User: What surface does this nanobody cover on its target, a lipocalin-like protein from Flavobacterium?

Target: MKNIKILSLFALLILLGCNGDDDNRNDITLSGEWKLIEVNGTIAGIRHLFVPGIIKWNFNTSNHTFTVVNNNTDETKQDVLESGTYTYSIEGNDATPELCNQTLVLDGTNYGCYSITTTTLQINQGEADGIIIKLIR

Starting nanobody: EVQLVESGGGLVQPGGSLTLSCAASGFTFSSYVMAWYRQAPGKKRELVAGIYRNGRTGYMDSVKGRFTISRDNAKNSVYLQMNSLRAEDTAVYYCAAGRTWFLPRTAYWGQGTLVTVSS

The two are predicted to dock like this:
């Protein structure tokens, strides 16, 4: 009996089932370590770059926490969060649904829409005085 | 009810010094990141300095080495010592409180104190 072929077909069906309810996929994709590389101001054009690995965010999707290890020593760079363990949540976006359906809340603050690939996480507050946060893995 | 009350603004000559103070009430001060922002006439509001709960500080490039942010959790106060002042430092300075030193729109804000650097 060839279980491998059944498993491959099951995985393909999961990928084809792309409805708007992807909470489980977002949690799985968010899980693990991300390296902060960039923080931008959306209006002022301020751009702060970080060497990958200096600042790490590690998401635990089983208990909705993340840890920050912030080894940045450049006091002129805006680096979001000090080292620590924080809660996160994924919330709906009733205010600006044309931008996105879900937002990322970090330590009780809503940082706006996020987009995620296998290697990138981008959080875009989308406001006139907001910020954009870019992470890789 | 949250209040942030700035004081210490005024007219000062180039090269002079000024200390801004911000007295906070209505929240657990030691649990918040504190920051100073400024807005010059016709300009966008910009972050000047921030201080994390653990005392770690950050500064915009143009003020690093001239300005010092500090906090006194016993007095629920944050301070901005401004040295070697320049005309471009002229602005309304705002105290702010939040969970990060970027301080998104859900942060608390003071009413501002005017600093004028002019000969």
């Amino acid at each position: 009996m060839k279980n491998i072929k059944i498993l491959s077909l099951f995985a393909l069906l999961i990928l084809l089932g792309c409805n708007g309810d992807d909470d489980n996929r977002n949690d799985i994709t968010l899980s693990g370590e991300w390296k902060l590389i960039e923080v931008n101001g959306t209006i002022a054009g301020i751009r702060h770059l970080f060497v990958p690995g200096i600042i790490k965010w590690n998401f635990n999707t089983s208990n909705h926490t993340f840890t920050v290890v912030n080894n940045n020593t450049d006091e002129t760079k805006q680096d979001v969060l000090e080292s620590g363990t924080y809660t996160y949540s994924i919330e709906g976006n009733d205010a600006t649904p044309e931008l996105c359906n879900q937002t990322l809340v970090l330590d009780g603050t809503n940082y706006g829409c996020y987009s995620i690939t296998t290697t990138t996480l981008q959080i875009n507050q989308g406001e006139a005085d907001g910020i954009i946060i870019k992470l890789i893995r | 009810e949250v209040q942030l009350v700035e004081s210490g603004g005024g007219l000062v000559q180039p090269g002079g010094s000024l200390t801004l103070s911000c007295a906070a009430s209505g929240f657990t001060f030691s649990s918040y990141v504190m920051a100073w922002y400024r807005q010059a006439p016709g300009k966008k509001r910009e972050l000047v300095a921030g201080i994390y709960r653990n005392g770690r500080t950050g500064y915009m490039d143009s003020v690093k080495g001239r300005f010092t942010i500090s906090r006194d959790n016993a007095k629920n106060s944050v301070y901005l010592q401004m040295n070697s002042l320049r005309a471009e430092d002229t602005a309304v300075y705002y105290c702010a409180a939040g969970r990060t030193w970027f301080l998104p729109r859900t942060a608390y804000w003071g009413q501002g104190t005017l600093v004028t650097v002019s000969s």

Advisor: It mainly covers an acidic target loop running from Glu75 to Glu82, along with the target's Asp107, Glu127 and Ile131. The binder's CDR2 lies along that loop, while CDR3 reaches toward target Ile131. Every structure and outcome here comes from computation, with no measured affinity behind it.

User: What happens with leucine in place of Phe102 and serine in place of Arg105 in the binder's CDR3?

Advisor: Phe102 rests against target Gln78, Asp79, Val80 and Ile131, and Arg105 forms a salt bridge with target Glu127. The modelled interaction gets much stronger, so this mutant becomes the reference, the design that swaps are made on and compared with. Leu102 keeps those contacts except Asp79, Ser105 only grazes the target, and binder Thr106 now meets target Thr109. Smaller side chains may let CDR3 settle better, though neither swap can take the credit alone.

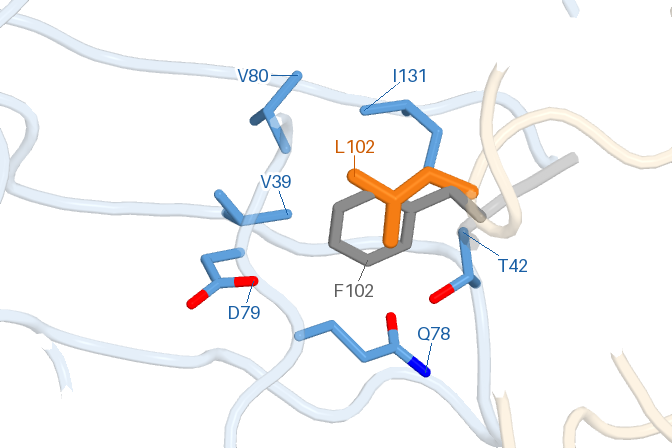
Leucine (orange) in place of Phe102 (gray), with target residues in blue, including Gln78, Val80 and Ile131. Here and below, any dashes link polar atoms that lie close in one sampled model; the text follows the consensus of the predictions, so the two can differ.

User: And histidine in place of Arg53, with tyrosine in place of Leu102?

Advisor: Arg53, in CDR2, forms salt bridges with target Glu82 and Asp107, while Leu102 touches target Gln78, Val80 and Ile131. Predicted affinity is far lower. The mutant has no reliable pose to read contacts from, but mostly neutral histidine probably serves those acids poorly, and tyrosine may crowd the leucine's site.

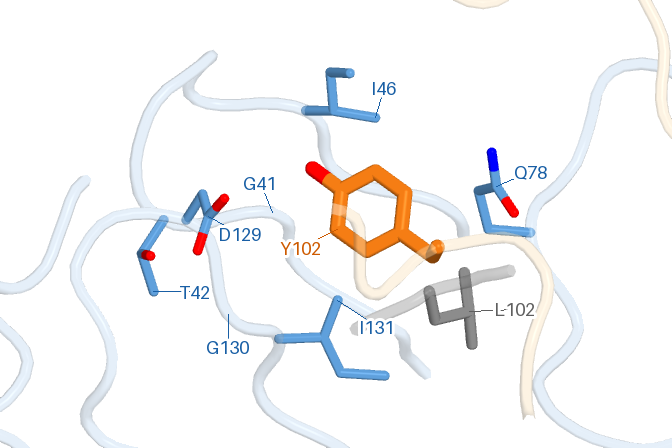
Tyrosine in place of Leu102, near target Thr42, Gln78 and Ile131.

User: What about leucine in place of Tyr52 and glutamate in place of Arg56?

Advisor: Both CDR2 residues hold target Asp79, Tyr52 by hydrogen bonds and Arg56 by a salt bridge. The result is a large predicted loss, with the binder's placement uncertain. Leucine lacks the hydroxyl, and glutamate would likely repel the aspartate.

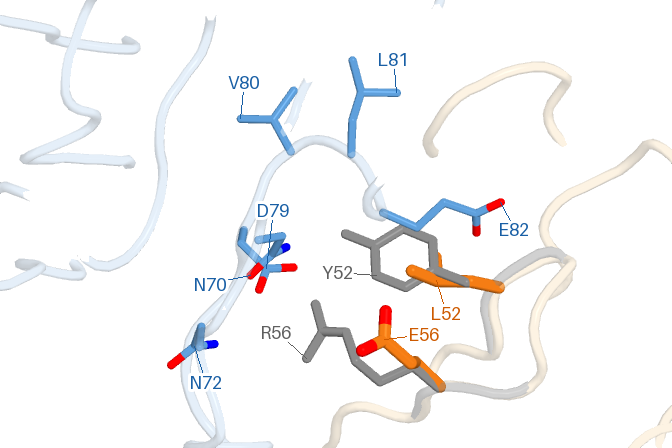
Leucine in place of Tyr52 and glutamate in place of Arg56, laid onto the reference pose near target Asp79 and Glu82.

User: How does asparagine in place of Arg53 fare with tyrosine in place of Leu102?

Advisor: Arg53 pairs with target Glu82 and Asp107, and Leu102 sits against target Val80 and Ile131. This combination is predicted to destabilize the complex severely, and no dependable pose emerges. Both Tyr102 mutants also remove the arginine, so added bulk and lost charge remain equally plausible causes.

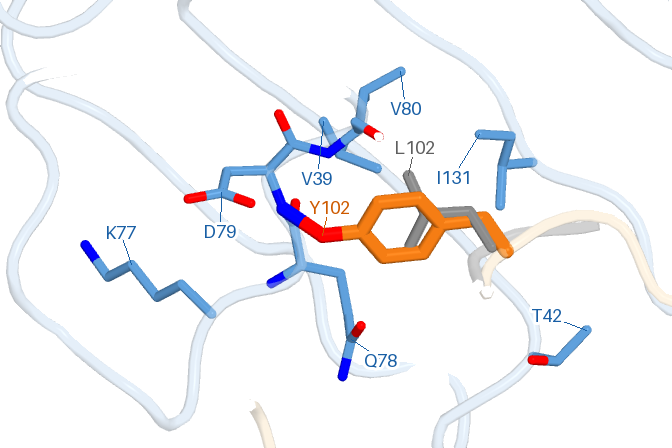
Tyrosine in place of Leu102, beside target Gln78, Val80 and Ile131.

User: Glycine in place of Arg56, and methionine in place of Arg99?

Advisor: Arg56 bridges to target Asp79, and Arg99, in CDR3, to target Asp107. The modelled interaction gets much weaker, leaving the new contacts unresolved. Each swap removes a positive charge facing an acid, which may explain the loss.

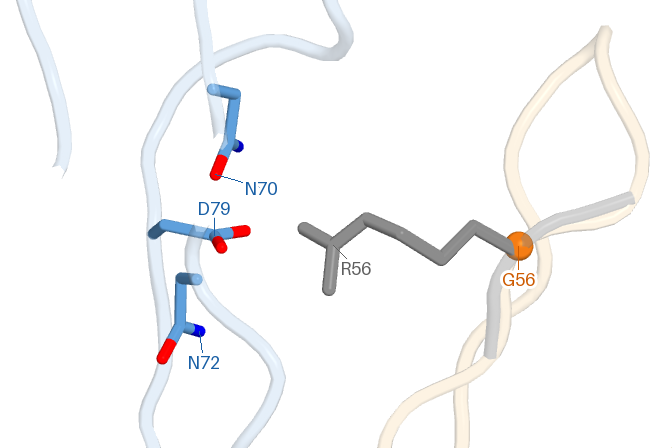
Glycine in place of Arg56, overlaid on the reference pose by target Asn70, Asn72 and Asp79.

User: What of serine in place of Arg53 and aspartate in place of Asn54?

Advisor: These CDR2 neighbours both lie against target Glu82, and Arg53 also reaches target Asp107. Predicted affinity drops sharply. The pose is unclear, but trading a positive charge for a nearby negative one probably suits this acidic patch badly.

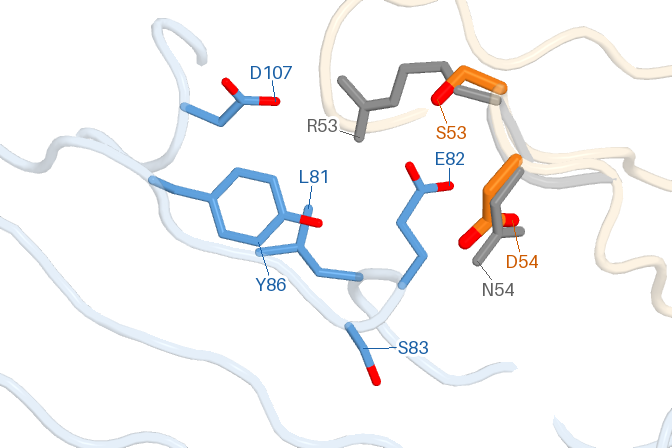
Serine in place of Arg53 and aspartate in place of Asn54, set on the reference pose near target Glu82 and Asp107.

User: Suppose there is tryptophan in place of Arg99 and isoleucine in place of Leu102.

Advisor: Arg99 pairs with target Asp107, and Leu102 contacts target Gln78, Val80 and Ile131. A large predicted loss follows, without a trustworthy pose. Tryptophan cannot form the salt bridge, and isoleucine branches closer to the backbone than leucine; either could matter.

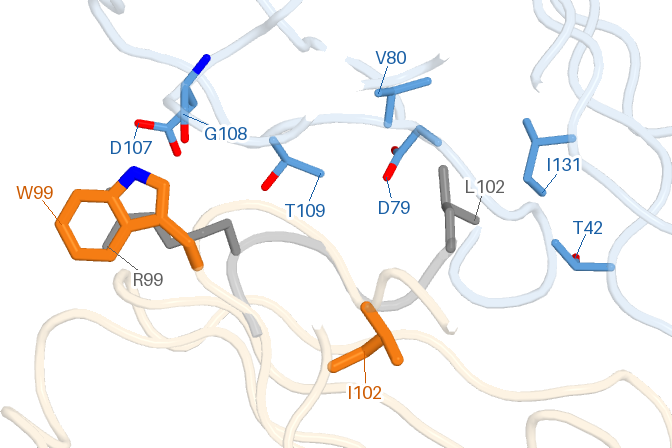
Isoleucine in place of Leu102 and tryptophan in place of Arg99, laid onto the reference pose near target Val80, Asp107 and Ile131.

User: And histidine in place of Tyr52, with lysine in place of Arg99?

Advisor: Tyr52 hydrogen-bonds to target Asp79 and leans on Leu81 and Glu82; Arg99 engages target Asp107. Predicted affinity is much lower, and the binder cannot be placed with confidence. Lysine keeps the charge, so the cause may be its different geometry or histidine's shorter reach.

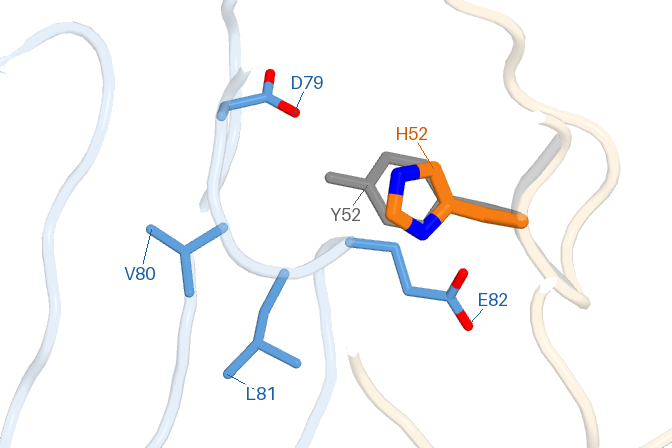
Histidine in place of Tyr52, overlaid on the reference pose along target Asp79 to Glu82.

User: How about phenylalanine in place of Asn54 and methionine in place of Leu102?

Advisor: Asn54 touches target Glu82, while Leu102 nestles by target Val80 and Ile131. The pair is predicted to destabilize the complex greatly. With no settled pose, one can only suspect that a bulky ring suits the glutamate poorly or that flexible methionine fits less snugly.

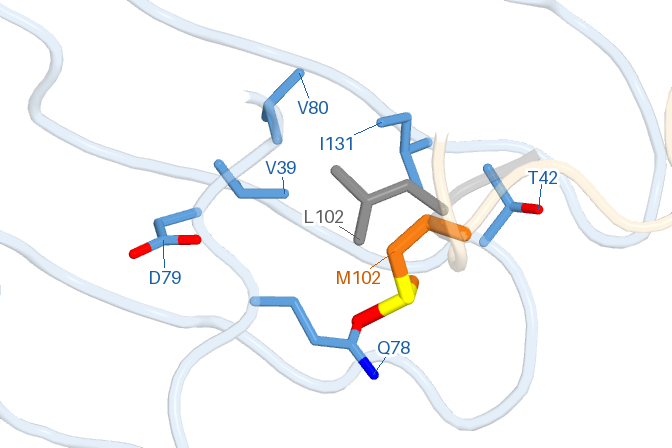
Methionine in place of Leu102, near target Gln78, Val80 and Ile131.

User: Threonine in place of Tyr52, together with valine in place of Leu102?

Advisor: Tyr52 contacts target Asp79, Leu81 and Glu82, and Leu102 meets the same loop at Gln78 and Val80. The modelled interaction becomes far weaker, and its geometry is uncertain. Both replacements are shorter and may fail to reach the loop.

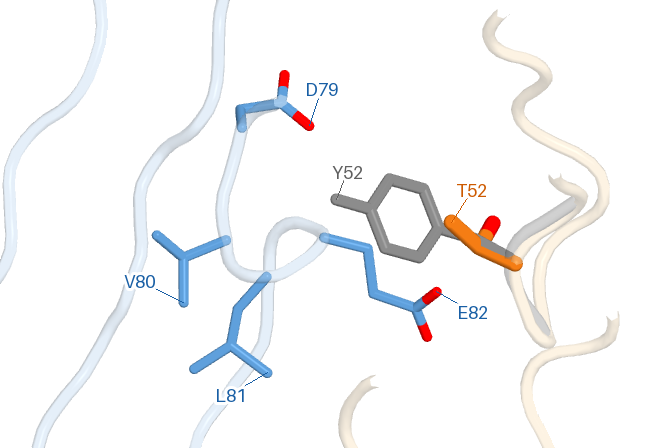
Threonine in place of Tyr52, set on the reference pose beside target Asp79 to Glu82.

User: What do aspartate in place of Tyr59 and valine in place of Leu103 do?

Advisor: Tyr59, in CDR2, lies against target Glu75, their backbones hydrogen-bonded. Leu103, in CDR3, touches target Tyr111, Gln125 and Ile131. The swaps bring a large predicted loss and no reliable pose. Aspartate may repel the glutamate, and valine may leave the largely hydrophobic patch underfilled.

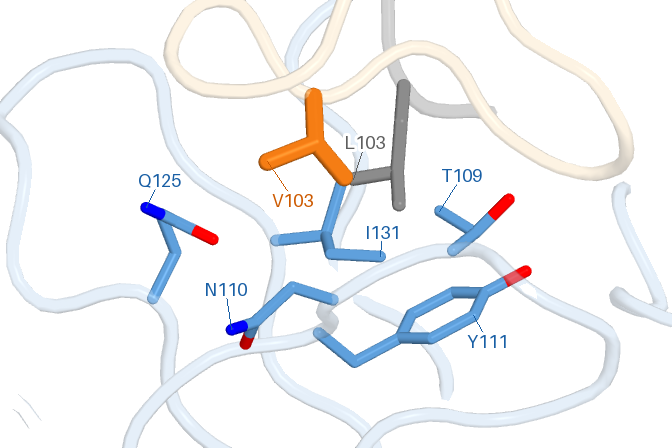
Valine in place of Leu103, facing target Tyr111, Gln125 and Ile131.

User: And valine in place of Leu103 with tyrosine in place of Thr106?

Advisor: Leu103 covers the patch around target Tyr111, and Thr106 rests on target Thr109. Predicted affinity falls steeply, with the contacts undetermined. A second loss with Val103 hints that leucine's length matters, although valine never appears alone and the tyrosine could be too large.

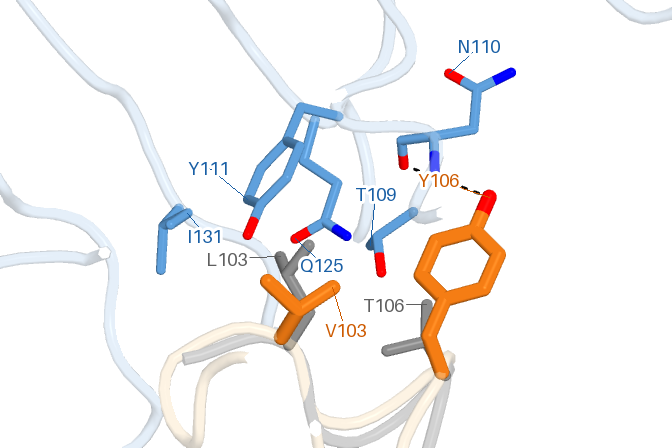
Valine in place of Leu103 and tyrosine in place of Thr106, near target Thr109, Tyr111 and Ile131.

User: What about serine in place of Asn54 and serine in place of Thr100?

Advisor: Asn54 lies against target Glu82, and Thr100, in CDR3, against target Tyr111. Predicted affinity is essentially unchanged, so the reference stays. Each serine hydrogen-bonds to the residue its predecessor touched. Those bonds may merely offset lost packing or replace bonds to water.

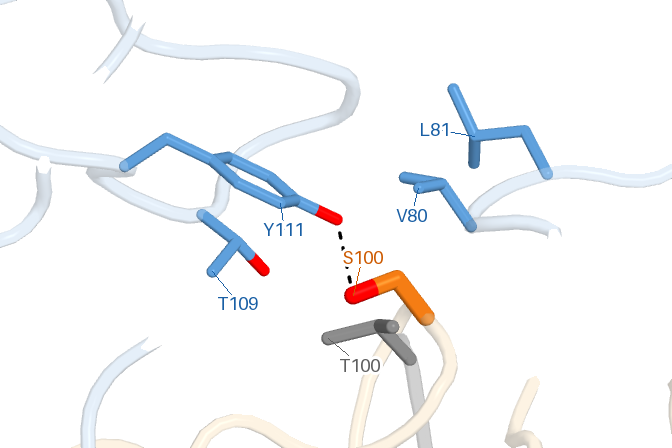
Serine in place of Thr100, near target Val80, Thr109 and Tyr111.

User: And serine in place of Asn54 with tyrosine in place of Gly58?

Advisor: Asn54 touches target Glu82, while Gly58, also in CDR2, only brushes target Glu75. This is a large predicted gain, and the mutant becomes the reference. Tyr58 lies across target Thr76, Lys77 and Gln78, and Ser54 hydrogen-bonds to target Glu82 through backbone and side chain. Binder Arg56 gains a bond to the backbone of target Asn72, while Arg53 loses its salt bridge to target Glu82. The ring plausibly fills space that glycine leaves empty, though Ser54 may contribute too.

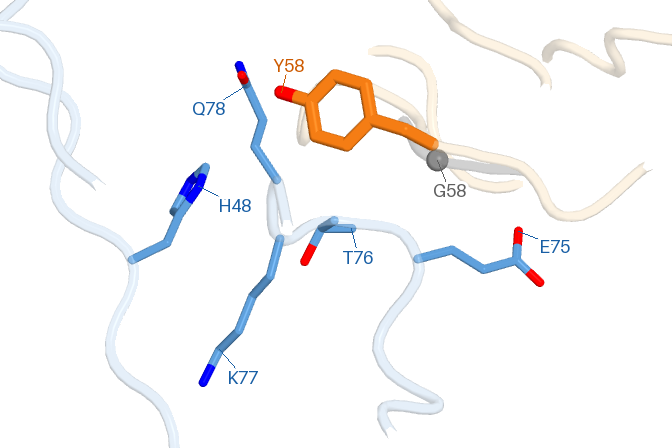
Tyrosine in place of Gly58, alongside target Thr76, Lys77 and Gln78.

User: How does arginine in place of both Tyr52 and Tyr58 fare?

Advisor: Tyr52 now hydrogen-bonds to target Asp79 and the Val80 backbone, and Tyr58 covers target Thr76 to Gln78. The modelled interaction gets much weaker. Arg52 forms salt bridges with target Glu75 and Asp79, and Arg58 touches target Glu75 and Thr76, but the pose shifts. Binder Arg56 loses its bridge to Asp79, and binder Thr57 and Tyr59 their hydrogen bonds to Glu75. Extra charge apparently cannot replace the fit of the rings.

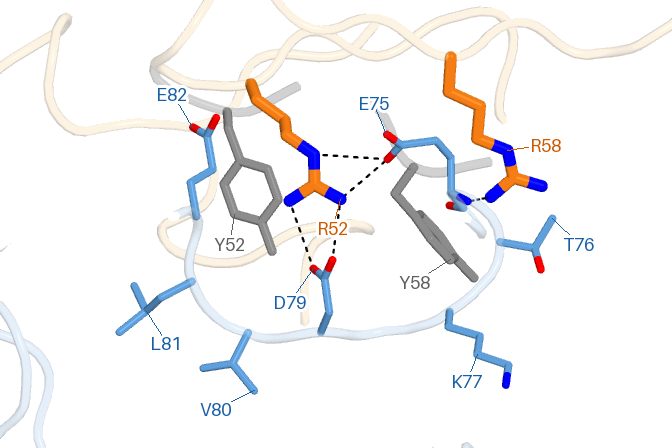
Arginine in place of both Tyr52 and Tyr58, near target Glu75, Thr76, Asp79 and Glu82.

User: Glycine in place of Tyr58, and tyrosine in place of Arg99?

Advisor: Tyr58 spans target Thr76 to Gln78, whereas Arg99 only skims target Asp107 and Thr109 in this reference. Predicted affinity is far lower. Gly58 makes just a glancing contact with target Glu75, and Tyr99 stays as peripheral as the arginine. Losing the ring at 58 is the likelier cause, though that swap is not isolated.

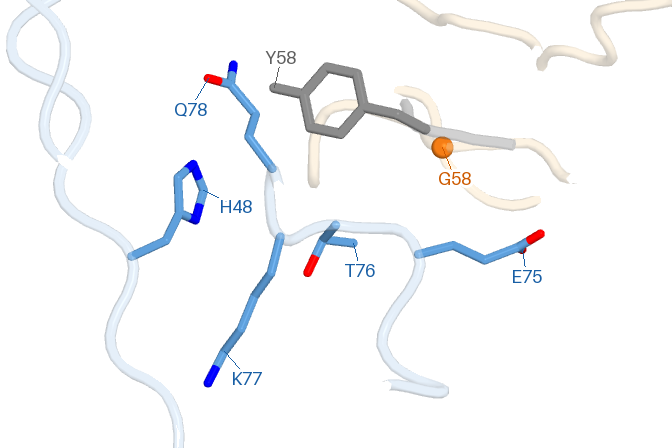
Glycine in place of Tyr58, beside target Glu75 to Gln78.

User: What of isoleucine in place of Arg53 and glutamine in place of Arg56?

Advisor: Arg53 bridges to target Asp107 and Arg56 to target Asp79, with hydrogen bonds to target Glu82 and Asn72 respectively. The swaps are predicted to destabilize the complex heavily. No convincing pose results, but losing both charges against an acidic surface is a likely reason.

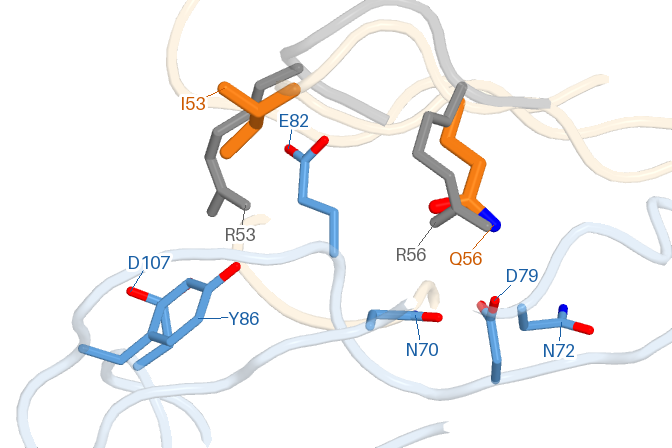
Glutamine in place of Arg56 and isoleucine in place of Arg53, laid onto the reference pose near target Asp79, Glu82 and Asp107.

User: And arginine in place of Tyr52 with phenylalanine in place of Thr106?

Advisor: Tyr52 runs along target Asp79 to Glu82, and Thr106 touches target Thr109. The predicted loss is large. Arg52 forms a salt bridge with target Asp79, but Phe106 finds no lasting contact, and the backbone of binder Arg53 loses its bond to target Glu82. Either swap may disturb the fit by more than the new bridge repays.

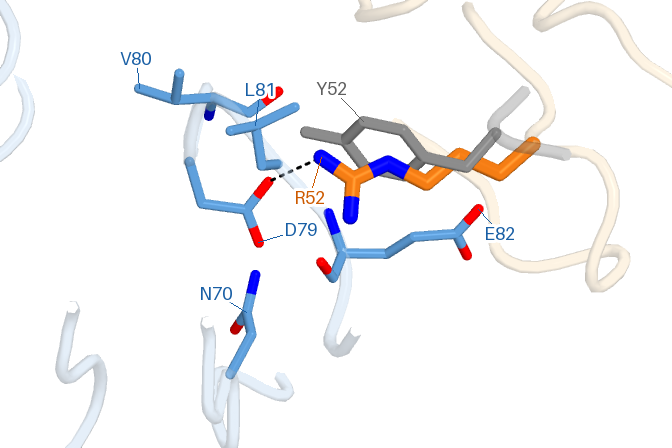
Arginine in place of Tyr52, near target Asp79, Leu81 and Glu82.

User: Which design comes out best overall?

Advisor: The one carrying Ser54, Tyr58, Leu102 and Ser105. Its predicted affinity is far higher than the starting nanobody's, and its interface is modelled with confidence.

Its sequence: EVQLVESGGGLVQPGGSLTLSCAASGFTFSSYVMAWYRQAPGKKRELVAGIYRSGRTYYMDSVKGRFTISRDNAKNSVYLQMNSLRAEDTAVYYCAAGRTWLLPSTAYWGQGTLVTVSS

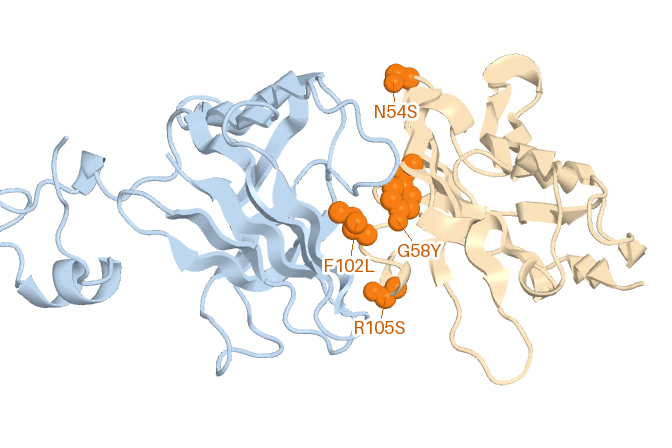
The whole final complex, with the target pale blue, the binder pale orange and side chains that differ from the start as orange spheres.

User: So what does this target want from a binder?

Advisor: The swaps come in pairs, so preferences at single positions are inferences. In CDR2, the predictions favor aromatic rings along the target's acidic loop: Tyr52 against Asp79 to Glu82, and Tyr58 against Thr76 to Gln78. They also favor Arg53 and Arg56 facing target Asp107 and Asp79, and a small polar residue at 54 beside target Glu82, while binder Thr57 and Tyr59 hold target Glu75.

In CDR3, they favor leucines at 102 and 103 over target Val80, Tyr111 and Ile131, with small residues at 105 and 106. Arg99 is worth keeping, since every mutant that replaces it shows a predicted loss.

The predictions argue against acidic swaps in CDR2, removing its arginines, shortening Tyr52 or Leu103, and bulky rings at 54, 102 or 106. They also disfavor arginine in place of Tyr52 or Tyr58: even on this acidic surface, positive charge appears to help only where the shape fits.